# Swaps in a nanobody against a Mycoplasma Smr domain-containing protein

The target is an Smr domain-containing protein from Mycoplasma: MRKLDLHGLTESEAIGKIQMALYSFEQNYDDEIEIITGFGSGRLKAVLEDELYRSGFRWHHRNGNKGSYIITK

The starting binder is a nanobody, numbered sequentially along its chain: QVQLQESGGGLVQPGGSLRLSCAASGFALSDYALRWYRQAPGEEREFVAFINLDGDYTNYADSVKGRFTISRDNGKNTLYLQMNSLKPEDTAVYFCVARRAPEPASWGQGTQVTVSS

Predicted structure:
């Protein structure tokens, strides 16, 4: 399973990396991708959730870990 | 019941054009992010094109970039794929896909596109 860690990124940097990761995920055969926002930035969580909403991908937190997003097709 | 039906496929010569349509019934496409996938015989399904919920972001597989255009007309509840400069390697069954979390993706039944020299 591929993993993208957004920890430490600005919102602008995170948007670009999320779009690239979802583009790659759309084109490959993986069933899941993990995106990590960390716990210290609500801004990165909001950015990620907006991108997931607009793309229609399903997601859930890994075992209640609100800093971890498991995205599925 | 949510249903997607593709149309507009057929036989075309290399360099030709086709426009695929995907009509939705039982739901409003305006609530969904939309995609085209394709599958050639003996191959796995392959991503072709994406258009987001608002229609302001699109993305394409490298193999079709510059030749294919995805669009949506929410007033007609229809997704389109304009395919130009068609090549034999574009031969496949083309599927429209509608996604809205947390629902599983809705897939159409597919339409055959054959590009034959």
């Amino acid at each position: 399973m591929r993993k993208l860690d957004l920890h430490g990124l600005t919102e602008s940097e995170a948007i670009g990396k999320i779009q690239m990761a979802l583009y790659s995920f759309e084109q490959n055969y993986d069933d899941e991708i993990e995106i990590i926002t960390g716990f210290g930035s609500g801004r990165l969580k909001a950015v990620l959730e907006d991108e997931l909403y607009r793309s229609g991908f399903r997601w859930h937190h890994r075992n209640g870990n609100k800093g971890s997003y498991i995205i599925t097709k | 019941q949510v249903q997607l039906q593709e149309s507009g496929g057929g036989l075309v010569q290399p360099g030709g054009s086709l426009r695929l349509s995907c009509a939705a019934s039982g739901f409003a496409l305006s609530d969904y992010a939309l995609r085209w996938y394709r599958q050639a015989p003996g191959e796995e399904r392959e991503f072709v094109a994406f258009i987001n919920l608002d229609g302001d972001y699109t993305n394409y597989a490298d193999s079709v970039k510059g030749r294919f255009t995805i669009s949506r007309d929410n007033g007609k509840n229809t997704l389109y794929l304009q395919m130009n400069s068609l090549k034999p390697e574009d031969t496949a069954v083309y599927f429209c896909v509608a996604r809205r979390a947390p629902e599983p993706a809705s897939w159409g039944q597919g339409t055959q596109v054959t590009v034959s020299s």

All structures and binding outcomes here are computed predictions, and none is measured in an assay.

## Trial 1: tryptophan in place of Ala33

Tryptophan in place of the binder's Ala33 appears highly detrimental to predicted binding. The CDR1 alanine rests against the target's Ser55, whereas the variant has no reliable pose. A space that suits a methyl group probably cannot take an indole ring. The starting design remains the baseline.

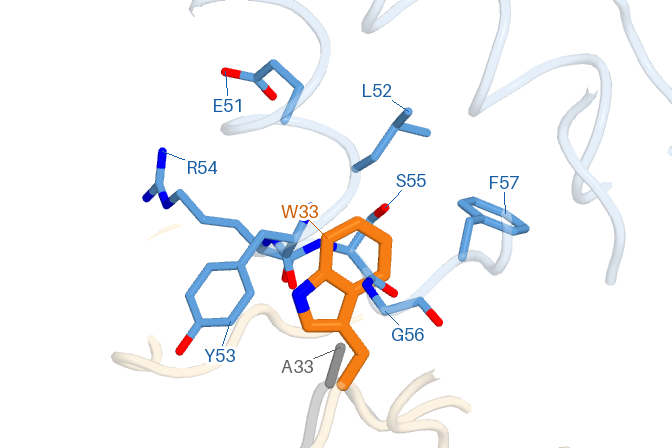
Tryptophan in place of Ala33, overlaid on the earlier pose near target Arg54, Ser55 and Gly56, with the old side chain gray, the new one orange and the target blue. Only one of the repeated predictions is pictured each time, with dashes for its possible hydrogen bonds; only those that persist from model to model count as bonds in the text.

## Trial 2: serine in place of Asp56, glycine of Ala101, lysine of Pro102 and arginine of Glu103

With these four swaps, binding is expected to fall far below the baseline. Asp56 in CDR2 forms a salt bridge with target Arg54, while in CDR3 Ala101 packs against target Arg58 and the next two residues graze it. The variant cannot be placed with confidence and is dropped. Added positive charge near an arginine may contribute, but no swap is isolated.

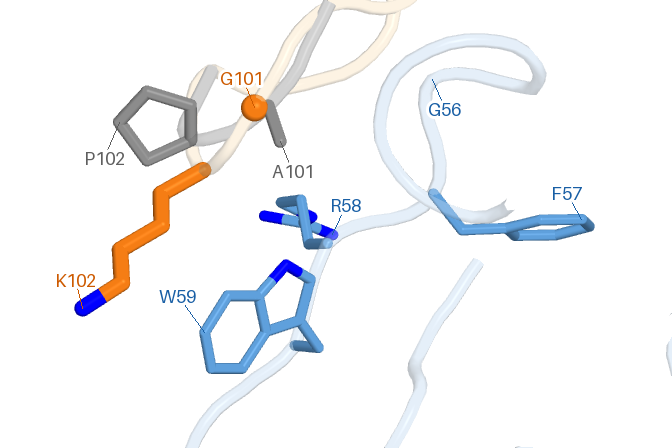
Glycine in place of Ala101 and lysine in place of Pro102, overlaid on the earlier pose near target Gly56 to Trp59.

## Trial 3: aspartate in place of Ala33, threonine of Asn52, valine of Ala101 and asparagine of Pro104

This combination sharply lowers the predicted affinity and is set aside. The two alanines lie against target Ser55 and Arg58, while Asn52 and Pro104 only brush target Arg54 and Arg58, respectively. No trustworthy pose emerges. Burying a charge at position 33 could be costly, though the other swaps may share the blame.

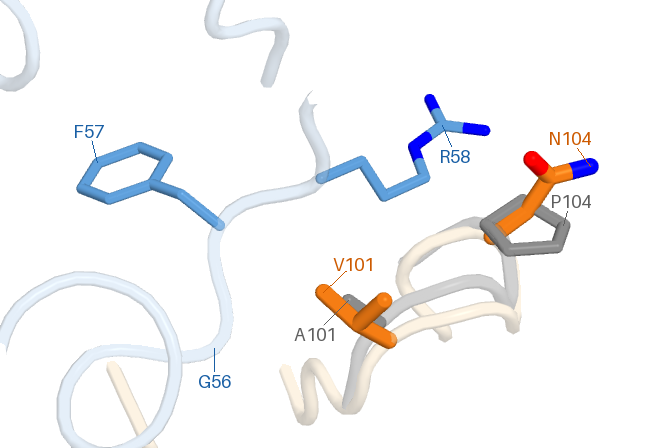
Valine in place of Ala101 and asparagine in place of Pro104, overlaid on the earlier pose near target Gly56, Phe57 and Arg58.

## Trial 4: isoleucine in place of Leu53

With isoleucine in place of Leu53, the modelled complex is about as stable as before. Both CDR2 side chains pack against target Tyr53 and Arg54, and the main-chain hydrogen bond to Arg54 persists. The site seems indifferent to where this hydrocarbon branches. The baseline keeps leucine.

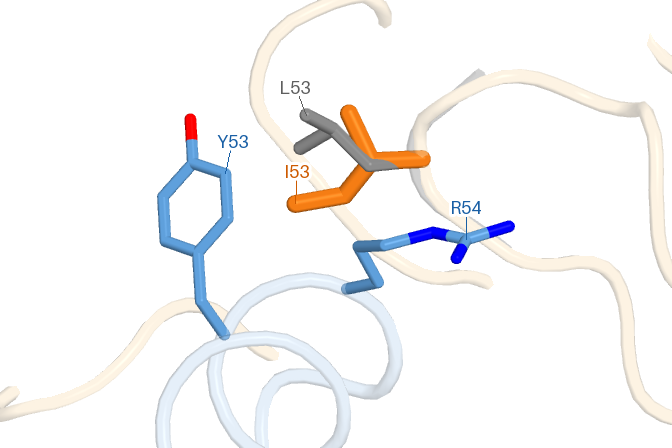
Isoleucine in place of Leu53, beside target Tyr53 and Arg54.

## Trial 5: arginine in place of Tyr57

Arginine in place of Tyr57 appears beneficial to predicted binding. Old and new side chains both lie against Gln19 on a target helix, so the contacts do not explain the gain. Arginine in this CDR2 position joins the baseline.

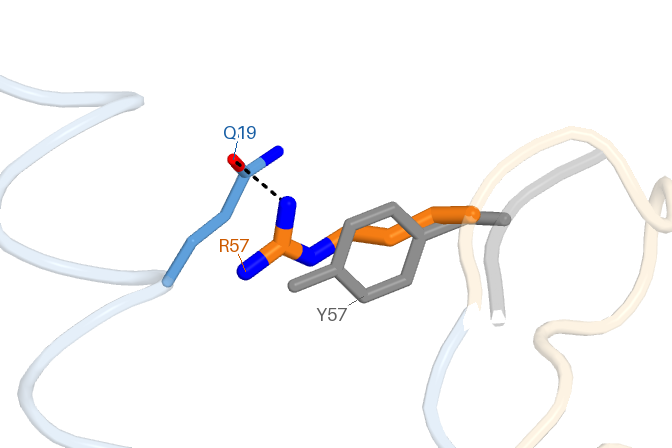
Arginine in place of Tyr57, beside target Gln19.

## Trial 6: serine in place of Ala28, isoleucine of Leu53, tyrosine of Arg57 and phenylalanine of Pro102

Once this variant is considered, binding is expected to drop steeply from the baseline. Ala28 has no lasting target contact, Leu53 and Arg57 touch the target from CDR2, and Pro102 skims target Arg58. The new pose is uncertain. Isoleucine is harmless alone, so suspicion falls more on the return to tyrosine or the bulky ring at 102. None of the swaps is kept.

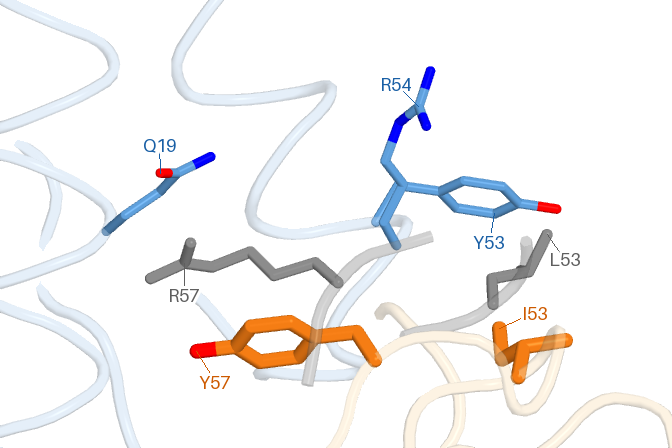
Isoleucine in place of Leu53 and tyrosine in place of Arg57, with target Gln19, Tyr53 and Arg54.

## Trial 7: glycine in place of Arg35, isoleucine of Phe50, isoleucine of Leu53 and serine of Asp54

These swaps reduce the predicted affinity, and the baseline stands. Arg35 in CDR1 pairs with target Glu26 and hydrogen-bonds to the backbone of target Ser55, against which Phe50 also packs. Asp54 pairs with target Arg54. Glycine and serine cannot form those salt bridges, a plausible but unisolated cause of the loss, and the variant has no dependable pose.

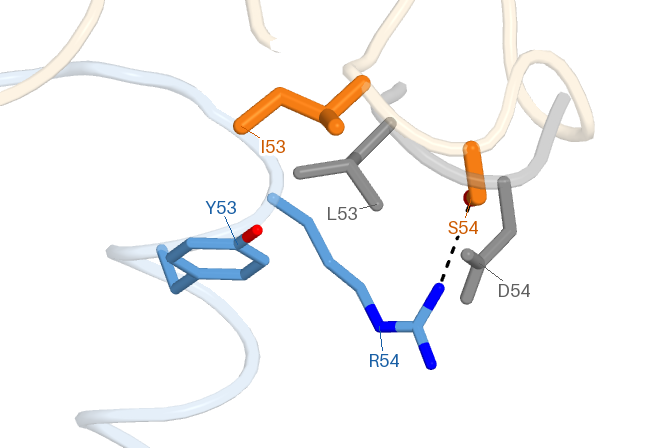
Isoleucine in place of Leu53 and serine in place of Asp54, beside target Tyr53 and Arg54.

## Trial 8: isoleucine in place of Arg35, phenylalanine of Leu53, tyrosine of Arg57 and threonine of Glu103

Following these swaps, the complex is predicted to be much less stable. Isoleucine cannot reproduce Arg35's charge pairing with target Glu26, and phenylalanine may crowd the spot where leucine meets target Tyr53 and Arg54. With four changes and no settled pose, both explanations are conjecture. The set is discarded.

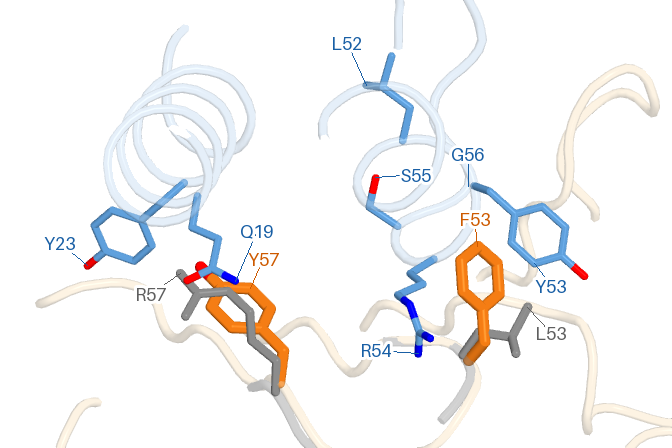
Phenylalanine in place of Leu53 and tyrosine in place of Arg57, overlaid on the earlier pose near target Gln19, Tyr23, Tyr53 and Arg54.

## Trial 9: tyrosine in place of Arg35, valine of Asp54, leucine of Arg100 and valine of Glu103

Together these swaps appear strongly detrimental to predicted binding. They remove the charged partners of target Glu26 and Arg54, plus two CDR3 charges that lightly touch target Gly56 and Arg58. No convincing pose results, and the baseline is unchanged. All three replacements for Arg35 fare poorly, though each comes with other swaps.

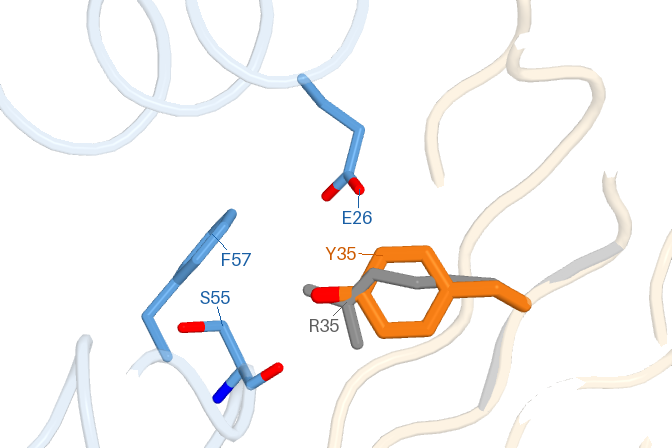
Tyrosine in place of Arg35, overlaid on the earlier pose near target Glu26, Ser55 and Phe57.

## Trial 10: isoleucine in place of Leu29, isoleucine of Leu53, tyrosine of Arg57 and tyrosine of Pro102

For this variant, binding is expected to decrease relative to the baseline. Leu29 in CDR1 makes no steady target contact, and the other swaps resemble trial 6, giving up Arg57 and putting an aromatic ring at 102. The pose is again unreliable, leaving the cause open. Nothing is carried forward.

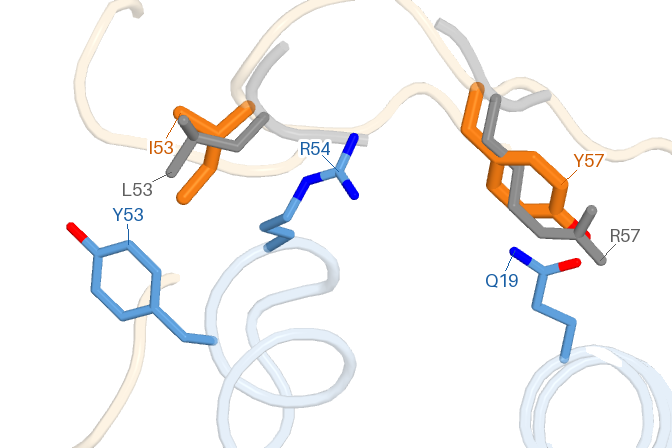
Isoleucine in place of Leu53 and tyrosine in place of Arg57, with target Gln19, Tyr53 and Arg54.

## Trial 11: serine in place of Leu53

Serine in place of Leu53 greatly lowers the predicted affinity. Leucine packs against target Tyr53 and Arg54, while the serine variant has no well-defined pose. Since isoleucine serves equally well, the site probably needs hydrophobic bulk, which a small polar side chain lacks. Leucine stays.

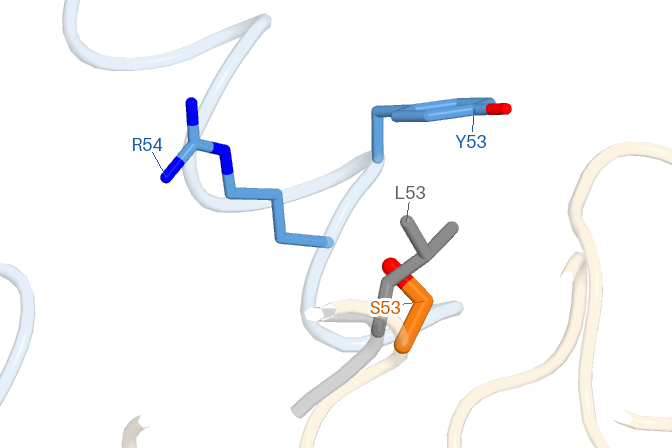
Serine in place of Leu53, beside target Tyr53 and Arg54.

## Trial 12: threonine in place of Pro102

With threonine in place of Pro102, the complex is predicted to be about equally stable. Proline's glancing contact with target Arg58 disappears, as does the packing of neighbouring Ala101 against it. These contacts seem to contribute little in this design. The baseline retains proline.

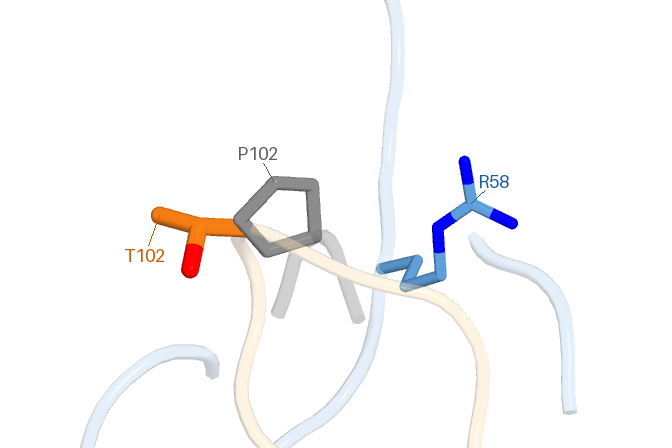
Threonine in place of Pro102, near target Arg58.

## Trial 13: proline in place of Ala101

Proline in place of Ala101 appears to benefit predicted binding. Alanine reaches only target Arg58, but proline also packs against target Tyr53, Gly56 and Phe57. Its ring probably fills this surface better and may stiffen CDR3. The swap enters the baseline.

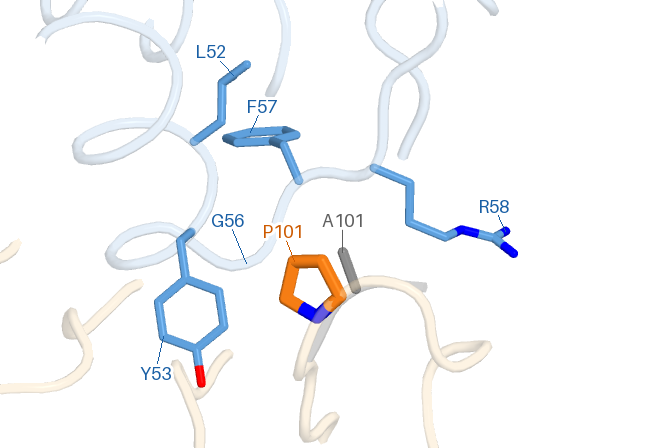
Proline in place of Ala101, with target Tyr53, Gly56, Phe57 and Arg58.

## Trial 14: lysine in place of Arg57

With lysine in place of Arg57, binding is expected to weaken relative to the baseline. Lysine keeps the packing against target Gln19 and even adds a hydrogen bond to it, so the contacts leave the loss unexplained. Positive charge alone seems insufficient, and arginine is retained.

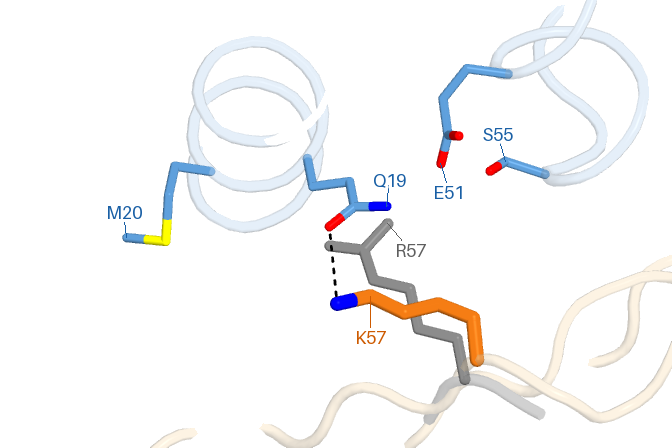
Lysine in place of Arg57, near target Gln19, Met20, Glu51 and Ser55.

## Trial 15: methionine in place of Pro102

Methionine in place of Pro102 brings the predicted affinity down. Like proline, it only grazes target Arg58, but the adjacent Pro101 loses its packing against target Phe57 and Arg58. Position 102 may matter chiefly through how it seats its neighbour, a role that could count for more now that 101 is proline. The swap is dropped.

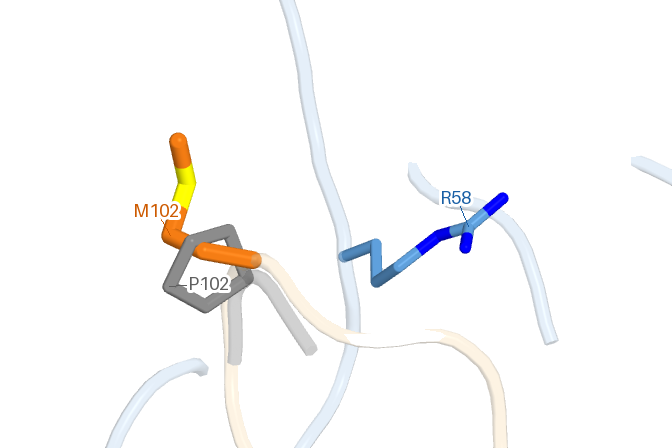
Methionine in place of Pro102, near target Arg58.

## Trial 16: tyrosine in place of Arg57

With tyrosine in place of Arg57, the modelled complex is less stable. Both residues rest against target Gln19, as in trial 5. Arginine outperforms tyrosine and lysine, perhaps because it combines a flat end group with a charge, though the contacts do not show this. It remains in the baseline.

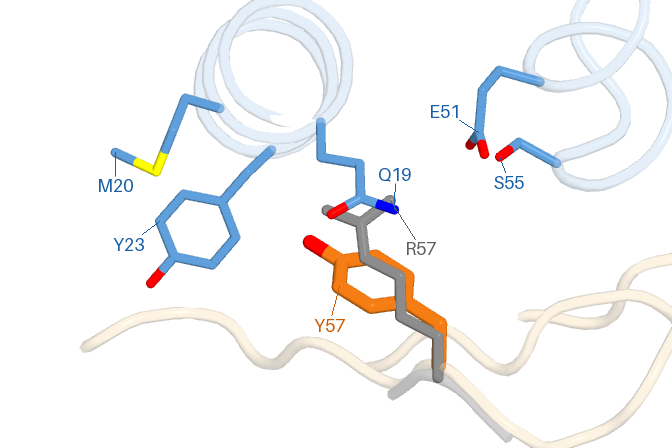
Tyrosine in place of Arg57, near target Gln19, Met20, Tyr23, Glu51 and Ser55.

## Trial 17: lysine in place of Arg99

Lysine in place of Arg99 appears favorable for predicted binding. In the baseline, this CDR3 arginine forms a salt bridge with target Glu26 and packs against target Gly56 and Lys73. Lysine keeps only the Gly56 contact, so the gain has no obvious source, although less contact with the like-charged Lys73 might help. Lysine is carried forward.

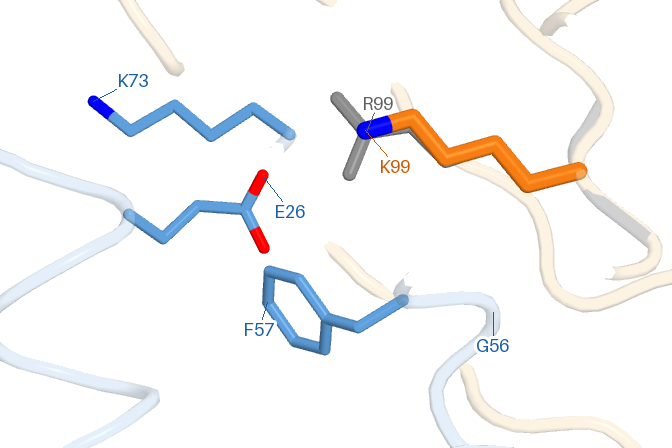
Lysine in place of Arg99, with target Glu26, Gly56, Phe57 and Lys73.

## Trial 18: isoleucine in place of Leu29, arginine of Asp31, isoleucine of Leu53 and tyrosine of Ala105

With these four swaps, binding is expected to increase over the baseline. Positions 29 and 31 have no steady target contact before or after, and Ile53 preserves leucine's contacts. Ala105 has none either, whereas Tyr105 in CDR3 packs against target Arg58 and Lys73 and hydrogen-bonds to Arg58 and the Lys73 backbone. The binder's Arg100 gains a hydrogen bond to target Tyr53, while Pro101 loses touch with that residue. Tyr105 is a plausible contributor, but it is not tested alone. All four swaps are kept.

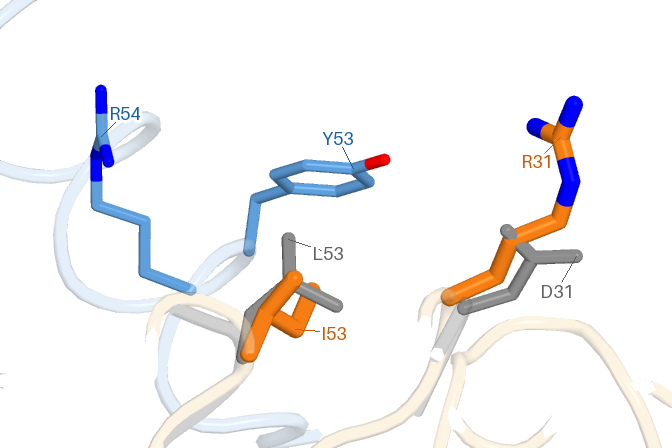
Isoleucine in place of Leu53 and arginine in place of Asp31, with target Tyr53 and Arg54.

## What the target wants from a binder

The best design overall carries Ile29, Arg31, Ile53, Arg57, Lys99, Pro101 and Tyr105. It has a confidently modelled interface and is predicted to bind far better than the starting nanobody.

Final design: QVQLQESGGGLVQPGGSLRLSCAASGFAISRYALRWYRQAPGEEREFVAFINIDGDRTNYADSVKGRFTISRDNGKNTLYLQMNSLKPEDTAVYFCVAKRPPEPYSWGQGTQVTVSS

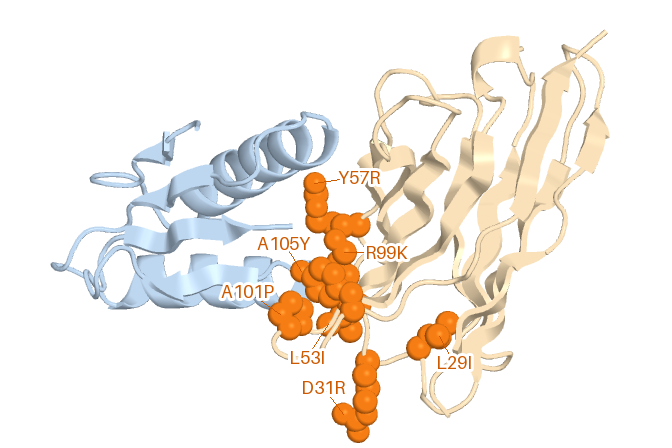
The whole final complex, with the target pale blue, the binder pale orange and side chains that differ from the start as orange spheres.

Along the target's stretch from Tyr53 to Arg58, the predictions favor close-fitting side chains: alanine at binder position 33, leucine or isoleucine at 53, and proline at 101. They also favor lysine over arginine at 99, and arginine at 57 against target Gln19. Tyrosine at 105 has support only as part of a group of swaps.

Arg35 and Asp54 supply salt bridges to target Glu26 and Arg54 and seem worth preserving, as does Phe50 against target Ser55, although none is varied alone. The binder's Tyr37, Phe47, Asn59, Tyr60 and Asp62, all untested, engage the target helix bearing Tyr23, Glu26 and Gln27.

The predictions disfavor tryptophan at 33, serine at 53, lysine or tyrosine at 57, and methionine at 102 beside Pro101. They also caution against judging a swap by its polar contacts alone, since an added hydrogen bond accompanies a loss at 57 and a forfeited salt bridge accompanies a gain at 99.